The target is an amino acid-binding protein from Alphaproteobacteria, possibly a single domain of it: MKETSSNAYLISIAGEDRVGVVSNVTGYLFEIGANLADTAYAVLGEGFEFSCVADLVDLMTPEELEEGLISLPALKGTRINVAKFPFGVDRPDMGEISHVLEVQGGDRTGLVSRISDVLQQFDSNIVRMNSRRVDTGQNELEYRMRFALNIPADKVTQLDNTLSNVVGSMRLKMEFNPV

The starting antibody Fv, numbered sequentially along each chain, is: VH: QVQLVQSGAEVKKPGSSVKVSCKASGGIDIHRAISWVRQAPGQGLEWMGWILPFFGAANYAQKFQGRVIITADESSNTAYMELNSLKSEDTAVYYCAKRGREYYPDYGRYSEYGFAIWGQGTMVTVSS VL: DIVLTQTPLSLPVSLGDQASISCRSSQSLLLPDGNNRLHWYLQKPGQSPKLLIYKASNRESGVPDRFSGSGSGTDFTLKISRVEAEDLGVYFCSQNKIPLITTFGAGTKLELK

Predicted complex (target, then binder):
């Protein structure tokens, strides 16, 4: 395991959905010499959320980075935060994605709770999770949920069977595939 | 051997617009910022903004916000600075410039510093 | 905005003199790497500015060693150990503490007595 970098920061940006957020932020960080580690971008309703871990490599303070980002016209009206990232920037073994699970259902919170309980039983980690709205044609809201998972190799078969049983008892369908 | 070659001098009337070009020759790095700086006759240097041609990101000094548009055409290795609603006080030499870079071997990254490469300047005269 | 105040505005010299030009910043330009985001330029009559010193004390390639920069935080100095005719012109400092965002000092004209 690697030690925490004293120069690592979490950059969080949220606002109304728009074009050019990723290109402007990553282009700016590239030009000023920051090193990017993990990043995530998602459209959330009519908005977006962008997060990344960046090593500022001693080139600026987080306040100067935040002020520089605030000045970008493409980010006008967004909420920008730059905060110390007190953890290592390299993912541990549990941070690697080995499998993807997709499940569709209407009780999104209940489904997530049940799936996370099963994953915990098998020492498995949710690395990323998202959902999207699916039109069923019956005026019901359903969501397709996607779980990017880290699963110990010796537990994959048992986890697959248990997930199939849980999802099946709820009369839902799932897709469960290695990456 | 990067050189920045700018378009020729222009004479403009108040209220009009000017668009100055800056072509990078030699080994072009389209990922690097191109900046614009102006200098009124007998006066100091004034930063106007920058563009990252490949990424399309641009930024402007507060004084010029709303009047300046900086663009680039990466296929022709050319950046442009357009200044609208010209006034007599916009009479100046307009420069494009690129920052120097210093390599940090321990990080495998370059960081920028001062303006190491300048265009030859474009005189824009605004008169009624 | 970060204001850079240069002094003097005009510096008459004789060839061979030592010259010293000051740039004072309204805010510290020191960054966590120990570098200062302050740079020095010479603009000769009818020419584009030329970078001399970057990050307070580093000479740009091709700049003679008679030029030296010093200072940290808010106070910076450019020195010329023996002024030559080719050194005459206007000297500017600049800063970019917030990356890529730049202001300049008003300039110091180095001229013959």
């Amino acid at each position: 395991m690697k030690e925490t970098s004293s120069n690592a920061y979490l950059i969080s940006i949220a606002g109304e959905d728009r074009v050019g957020v990723v290109s402007n932020v990553t282009g700016y960080l590239f030009e000023i010499g920051a090193n990017l580690a993990d990043t995530a971008y998602a459209v959330l309703g009519e908005g977006f959320e962008f997060s990344c871990v960046a090593d500022l490599v001693d080139l600026m303070t987080p306040e100067e980075l935040e002020e520089g980002l605030i000045s970008l016209p493409a980010l006008k009206g967004t909420r920008i935060n730059v905060a110390k990232f007190p953890f290592g920037v390299d993912r541990p073994d549990m941070g690697e994605i080995s499998h993807v699970l997709e499940v569709q259902g209407g009780d999104r919170t209940g489904l997530v709770s049940r799936i996370s309980d099963v994953l915990q039983q098998f020492d498995s980690n949710i690395v990323r999770m998202n959902s999207r709205r699916v039109d069923t044609g019956q005026n019901e809201l359903e969501y397709r949920m996607r779980f990017a998972l880290n699963i110990p190799a010796d537990k994959v078969t048992q986890l697959d069977n248990t997930l199939s049983n849980v999802v099946g008892s709820m009369r839902l369908k799932m897709e469960f595939n290695p990456v | 051997q990067v050189q920045l070659v700018q378009s020729g001098a222009e004479v403009k009337k108040p209220g009009s617009s000017v668009k100055v070009s800056c072509k990078a020759s030699g080994g072009i790095d389209i990922h690097r910022a191109i900046s614009w700086v102006r200098q009124a006759p007998g006066q100091g240097l004034e930063w106007m903004g920058w563009i990252l041609p490949f990424f399309g990101a641009a930024n402007y000094a507060q004084k010029f916000q709303g009047r300046v548009i900086i663009t680039a055409d990466e296929s022709s290795n050319t950046a442009y600075m357009e200044l609208n609603s010209l006034k007599s006080e916009d009479t100046a030499v307009y420069y494009c410039a690129k920052r120097g870079r210093e390599y940090y071997p321990d990080y495998g990254r370059y960081s920028e510093y001062g303006f190491a490469i300048w265009g030859q300047g474009t005189m824009v005269t605004v008169s009624s | 905005d970060i204001v850079l105040t240069q002094t003097p505005l005009s510096l008459p010299v004789s060839l061979g003199d030592q010259a010293s030009i000051s740039c004072r910043s309204s805010q510290s330009l020191l960054l966590p790497d120990g570098n200062n985001r302050l740079h020095w330029y010479l603009q000769k009559p009818g020419q584009s500015p030329k970078l001399l010193i970057y990050k307070a004390s580093n000479r740009e390639s091709g700049v003679p060693d008679r030029f030296s920069g010093s200072g940290s935080g808010t106070d910076f100095t450019l020195k010329i150990s023996r002024v030559e005719a080719e050194d005459l012109g206007v000297y500017f400092c600049s800063q970019n503490k917030i990356p890529l965002i730049t202001t300049f000092g008003a300039g110091t004209k180095l001229e013959l007595k």

All structures and binding outcomes here are computer predictions, not measurements.

## Trial 1: light P99L

Light Pro99, in CDR-L3, rests against target Ile32 and Met60, and its backbone hydrogen-bonds to Tyr28. Can the mutation P99L put a larger hydrophobic side chain here?

The variant is expected to be a far weaker binder, and the model cannot place it reliably. Leucine suits greasy neighbors, but proline's ring probably also holds the loop in shape.

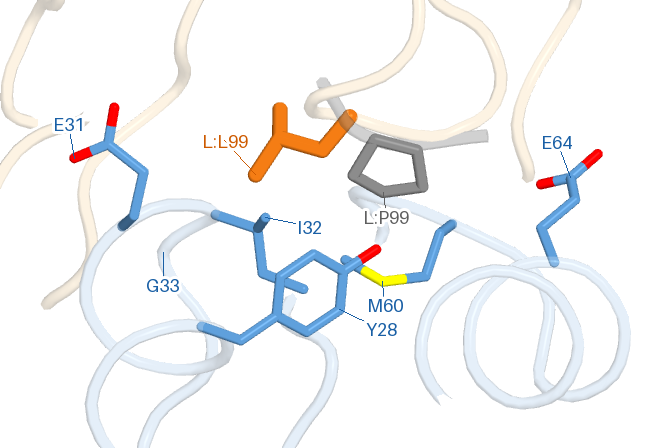
Light P99L is laid onto the earlier pose near target Tyr28, Ile32 and Met60, with the old side chain gray, the new one orange and the target blue. In every panel, a dashed line is a polar contact in that particular model; the description keeps to bonds found in a majority of the models.

## Trial 2: heavy E112I

Heavy Glu112, in CDR-H3, just brushes target Glu31. What does E112I do?

It is predicted to improve binding and becomes the working design. The isoleucine grazes target Glu31 and Ile32, while heavy Phe55 loses contact with target Phe30. The gain plausibly comes from removing a negative charge beside another and giving Ile32 a nonpolar neighbor.

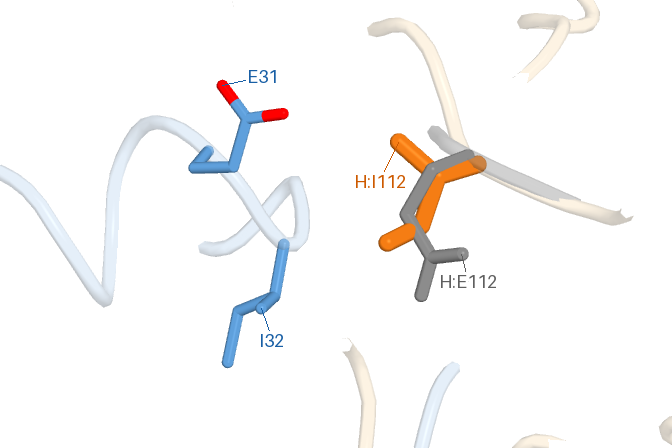
Heavy E112I is shown with target Glu31 and Ile32.

## Trial 3: heavy I112F / light L31F

Heavy Ile112 lightly touches target Glu31 and Ile32, and light Leu31, in CDR-L1, lies against target Met60. How do two phenylalanines fare?

They come out far behind in the prediction. Heavy Phe112 meets target Ile32, and light Phe31 reaches Met60 and Glu64. New hydrogen bonds form elsewhere, but the heavy chain loses contacts with target Leu59 and Pro73. The rings may nudge the interface out of register, though neither can be blamed individually.

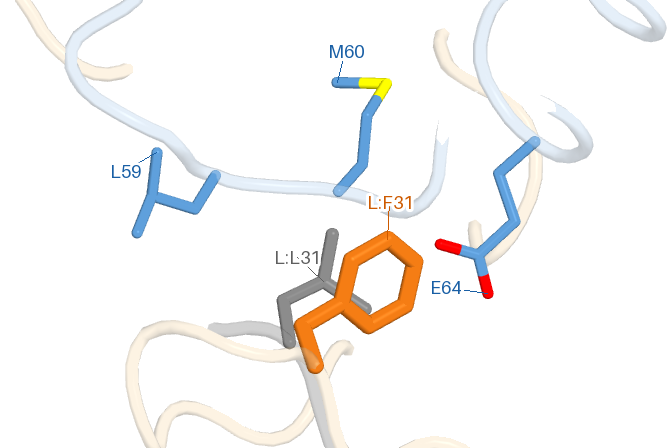
Light L31F is shown with target Leu59, Met60 and Glu64.

## Trial 4: heavy Y107N / light I98Y

Heavy Tyr107, in CDR-H3, contacts target Lys2 and Val57, while light Ile98, in CDR-L3, sits against target Glu64 and Glu67. What if one loop gives up a ring and the other gains one?

The pair is far inferior by the score and yields no dependable structure. Lost cover over target Val57, crowding against the glutamates' helix, or both could be responsible.

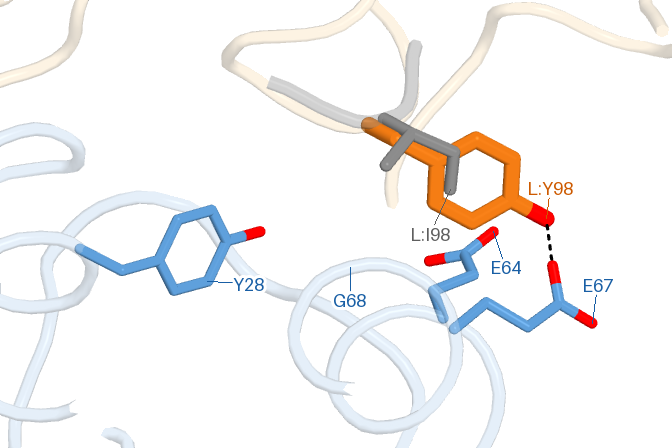
Light I98Y is shown with target Tyr28, Glu64, Glu67 and Gly68.

## Trial 5: light L31K

Light Leu31 touches target Met60, with acidic Glu64 nearby. Does a positive charge make a difference?

Predicted binding is about unchanged, so the leucine stays. The lysine keeps the Met60 contact and forms a salt bridge with Glu64, but three binder residues lose their contacts with target Leu59. Those losses may cancel the new charge pair.

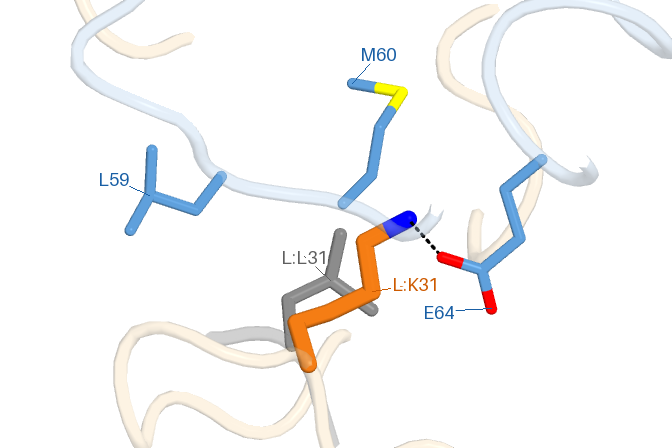
Light L31K is shown with target Leu59, Met60 and Glu64.

## Trial 6: light R37P/I98M

Light Arg37, in CDR-L1, hydrogen-bonds to the backbone of target Leu59, and light Ile98 leans on target Glu64 and Glu67. What happens when both are replaced?

The mutations are expected to hurt badly, and the complex cannot be modelled with confidence. Proline cannot donate arginine's hydrogen bond and may distort the loop, while methionine lacks isoleucine's stiff branching. Either could matter.

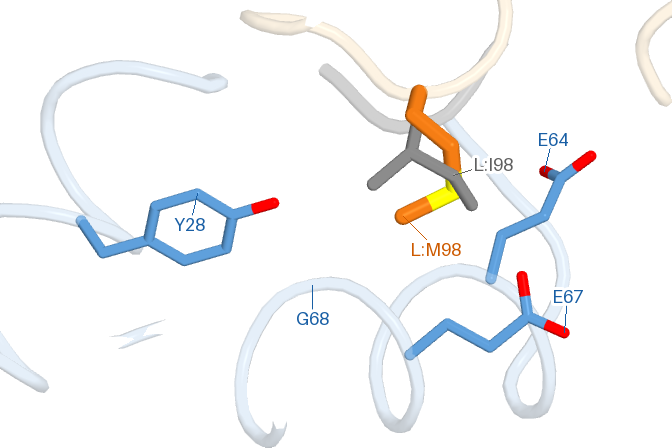
Light I98M is shown with target Tyr28, Glu64, Glu67 and Gly68.

## Trial 7: heavy R109S

Heavy Arg109, in CDR-H3, stretches along target Asn35 and Val57. How much does its length count?

The serine variant is level by the score and is not kept. Serine hydrogen-bonds to the backbone of target Gly33, and heavy Tyr107 gains bonds to target Asn7 and Asn35, while contacts elsewhere loosen. The loop seems able to find alternative partners.

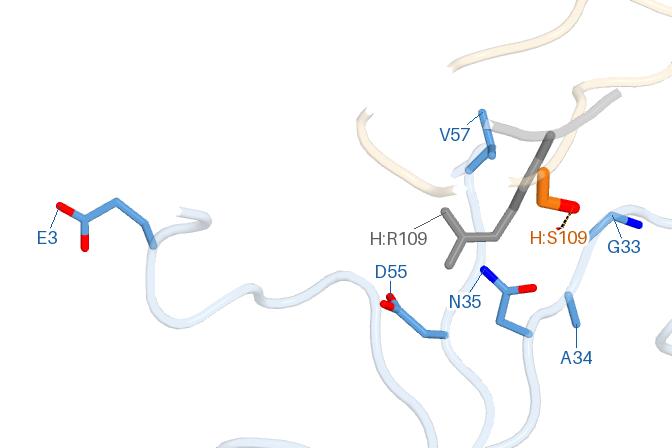
Heavy R109S is shown with target Gly33, Asn35 and Val57.

## Trial 8: light P99G

In the working design, light Pro99 nestles against target Ile32. How does the smallest residue do in its place?

Glycine is predicted to impair binding severely. It only skims target Tyr28 and Ile32, and neighboring light Leu100 lets go of Tyr28. With both a larger and a smaller replacement falling far behind, proline's particular shape and rigidity look important.

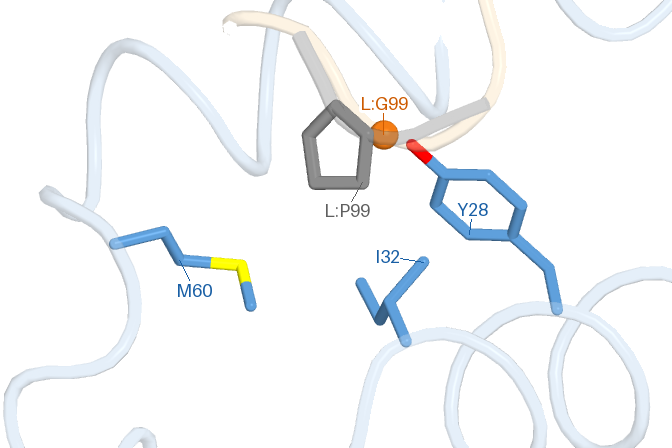
Light P99G is shown with target Tyr28, Ile32 and Met60.

## Trial 9: heavy D106N

Heavy Asp106, in CDR-H3, makes only glancing contact with target Met1. Does its charge matter?

The prediction hardly moves, and the aspartate stays. Asparagine brushes target Met1 and Glu3, suggesting that this position is too peripheral for its charge to count.

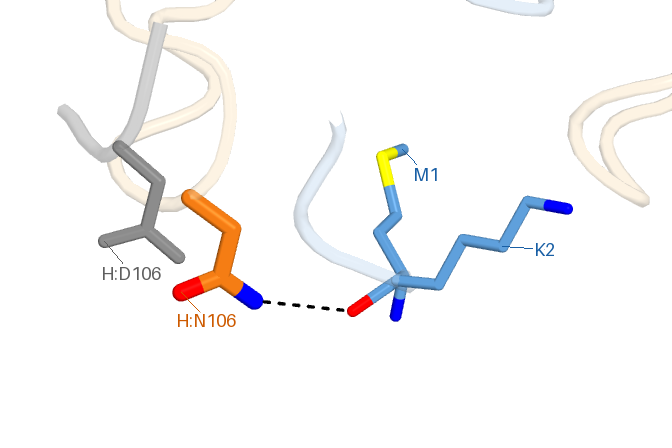
Heavy D106N is shown with target Met1 and Lys2.

## Trial 10: light P32F/K97N

Light Pro32, in CDR-L1, fits against target Asp58, Met60 and Thr61. Light Lys97, in CDR-L3, forms a salt bridge with target Glu64. Can phenylalanine and asparagine take over?

This variant is expected to be a much weaker binder, with no trustworthy pose. Phenylalanine adds bulk where a compact ring sat, and asparagine cannot make the salt bridge. The trial does not separate these possible costs.

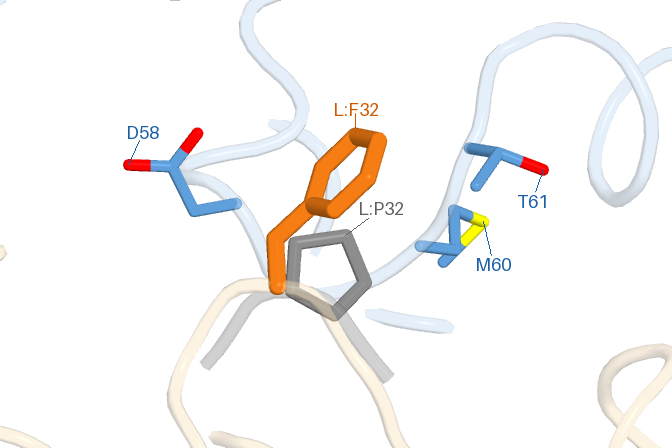
Light P32F is shown with target Asp58, Met60 and Thr61.

## Trial 11: heavy R109Q

Heavy Arg109 still lies along target Asn35 and Val57. What about a neutral side chain of middling length?

The result is a tie by the score, so arginine remains. Glutamine settles against target Phe30, Gly33 and Ala34 and hydrogen-bonds to the Ala34 backbone. One set of contacts apparently substitutes for another.

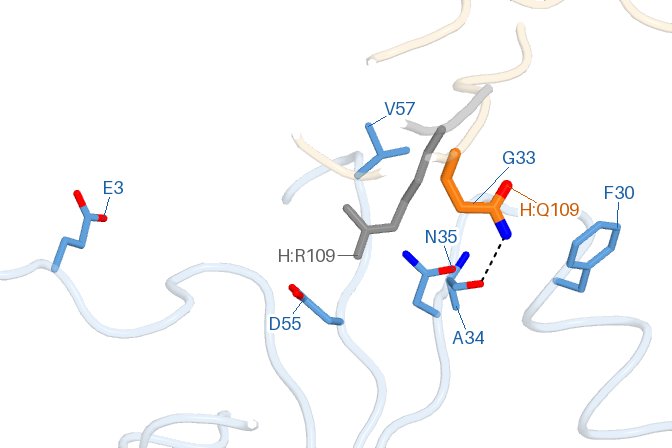
Heavy R109Q is shown with target Phe30, Gly33, Ala34, Asn35 and Val57.

## Trial 12: heavy D106M

Heavy Asp106 sits at the fringe of target Met1. Would a long nonpolar side chain behave differently?

It is expected neither to help nor to hurt, and is set aside. Methionine makes no lasting contact with the target, which fits a mostly solvent-facing position.

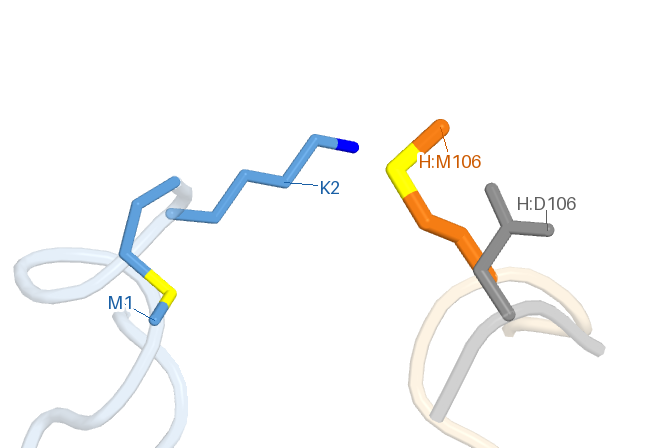
Heavy D106M is shown with target Met1 and Lys2.

## Trial 13: heavy R109Q / light I98L

Heavy Arg109 touches target Asn35 and Val57, and light Ile98 touches target Glu64 and Glu67. What follows when R109Q is paired with a swap of isoleucine for its isomer?

The pair comes out behind in the prediction. Glutamine again bonds to the target Ala34 backbone, and leucine touches both glutamates. Since R109Q alone was neutral, I98L is the likely cause. The contacts do not show why, but isoleucine's branching close to the backbone may fit better.

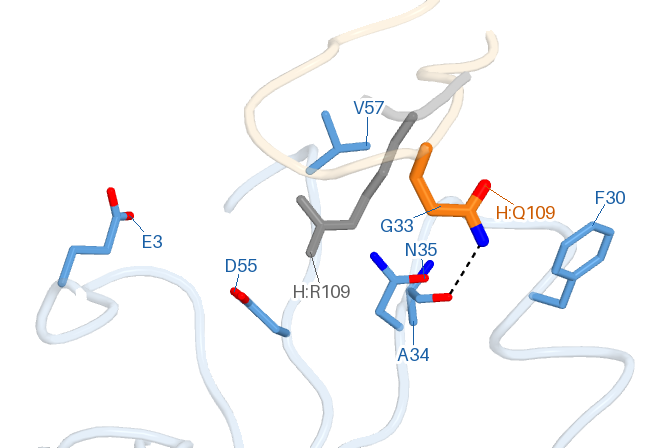
Heavy R109Q is shown with target Gly33, Ala34, Asn35 and Val57.

## Trial 14: heavy A58W / light K55R

Heavy Ala58, in CDR-H2, scarcely reaches target Asn24 and Pro73, while light Lys55, in CDR-L2, has no consistent target contact. What does enlarging both do?

The pair is superior by the score and joins the working design. Tryptophan lies against target Pro73, taking over a contact that heavy Asn59 loses. Light Arg55 has no steady partner in this model. Aromatic rings pack well on proline, which may explain the gain, but neither mutation is tested alone.

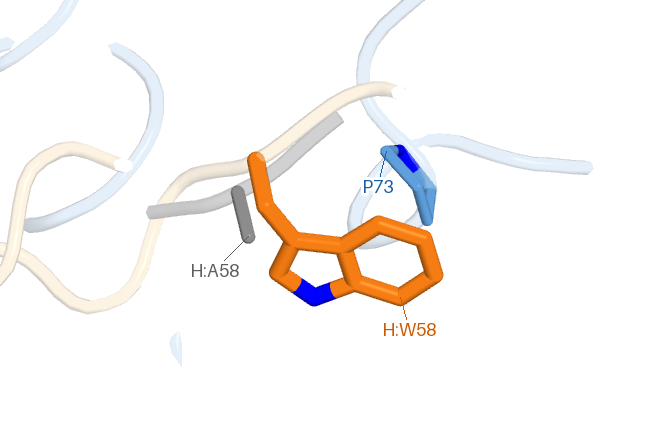
Heavy A58W is shown with target Pro73.

## Trial 15: heavy F55S

Heavy Phe55, in CDR-H2, presses on target Ser23 and Gly27, and its backbone hydrogen-bonds to Ser23. What happens without the ring?

The serine variant is expected to be a stronger binder and becomes the working design. Serine only grazes target Ser23, Asn24 and Gly27, so the contacts do not explain the gain. Perhaps a small polar residue sits more comfortably against this polar stretch of helix.

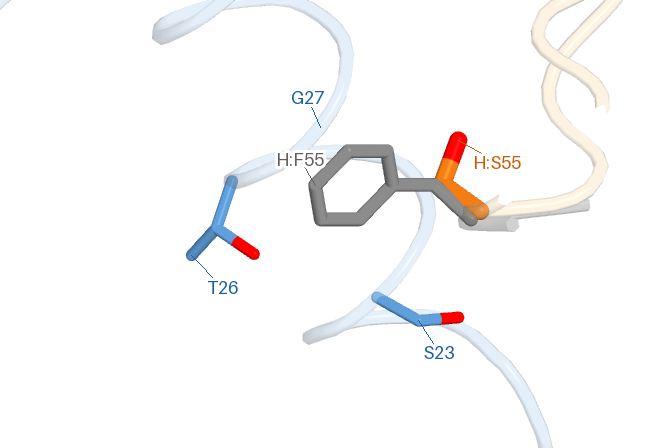
Heavy F55S is shown with target Ser23, Thr26 and Gly27.

## Trial 16: heavy R109L

Heavy Arg109 now forms a salt bridge with target Asp55, besides touching Asn35 and Val57. How does leucine compare?

Predicted binding stays about the same, and arginine is retained. Leucine gives up the salt bridge but covers target Gly33, Ala34, Asn35 and Val57. As with serine and glutamine, other contacts seem to compensate.

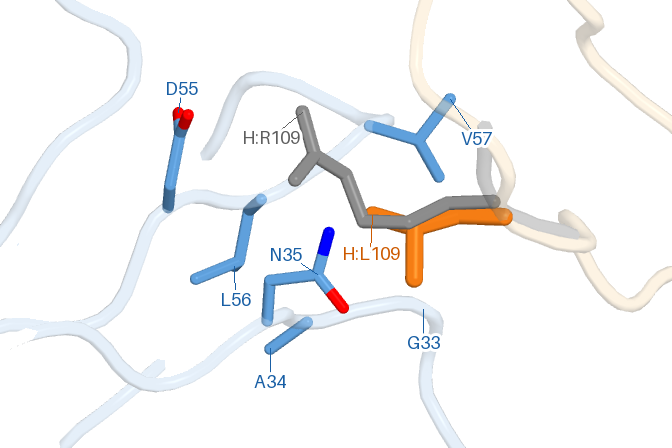
Heavy R109L is shown with target Gly33, Ala34, Asn35, Asp55 and Val57.

## Trial 17: light I101S

Light Ile101, in CDR-L3, is only marginally in touch with target Ser71. What does shrinking it do?

The mutation is predicted to impair binding and is dropped. Serine has no steady target contact, and distant contacts shift, including loss of the salt bridge between heavy Arg109 and target Asp55. Isoleucine may support the binder's loops more than it grips the target.

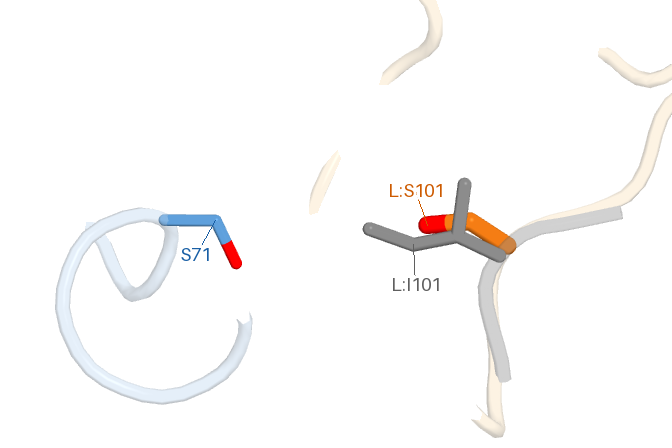
Light I101S is shown with target Ser71.

## What the predictions favor

The best design comes from trial 15 and carries heavy F55S/A58W/E112I and light K55R. It is far superior to the start by the score, and its interface is modelled with confidence: VH: QVQLVQSGAEVKKPGSSVKVSCKASGGIDIHRAISWVRQAPGQGLEWMGWILPFSGAWNYAQKFQGRVIITADESSNTAYMELNSLKSEDTAVYYCAKRGREYYPDYGRYSIYGFAIWGQGTMVTVSS VL: DIVLTQTPLSLPVSLGDQASISCRSSQSLLLPDGNNRLHWYLQKPGQSPKLLIYRASNRESGVPDRFSGSGSGTDFTLKISRVEAEDLGVYFCSQNKIPLITTFGAGTKLELK

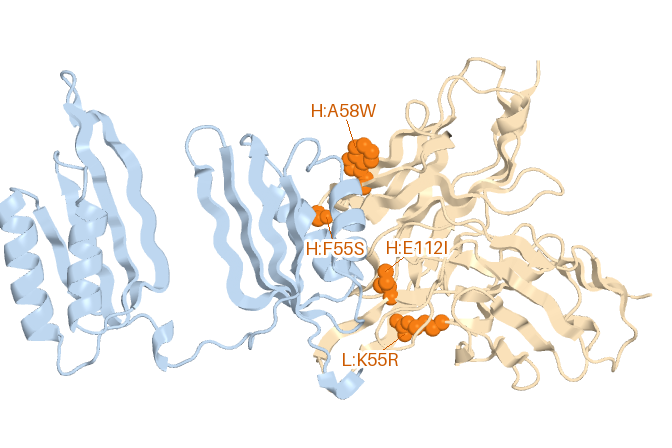
The final complex is shown with the target pale blue, the binder pale orange and the side chains changed from the start as orange spheres.

The modelled interface centers on target Tyr28, Glu31 and Ile32. Heavy Arg32 and the backbone of heavy Ala33 engage Glu31, while heavy Trp50 and light Leu100 cover Tyr28, although these positions were never varied. Beside target Ile32, the predictions favor proline at light 99 and nonpolar isoleucine over glutamate at heavy 112.

The target's acidic residues take positive partners: light Lys97 for Glu64 and, in the final model, light Arg37 and Arg55 for Asp58. Extra salt bridges need not pay, as light Lys31 shows. The predictions also favor isoleucine at light 98 and 101, a small polar residue at heavy 55 and, tentatively, tryptophan at heavy 58 against target Pro73. Heavy 106 and 109 tolerate varied chemistry.

Avoid replacing light Pro99, reshaping light Ile98 or trimming light Ile101. Be wary of aromatic bulk near target Met60 and Glu64 too, though that evidence comes only from paired mutations.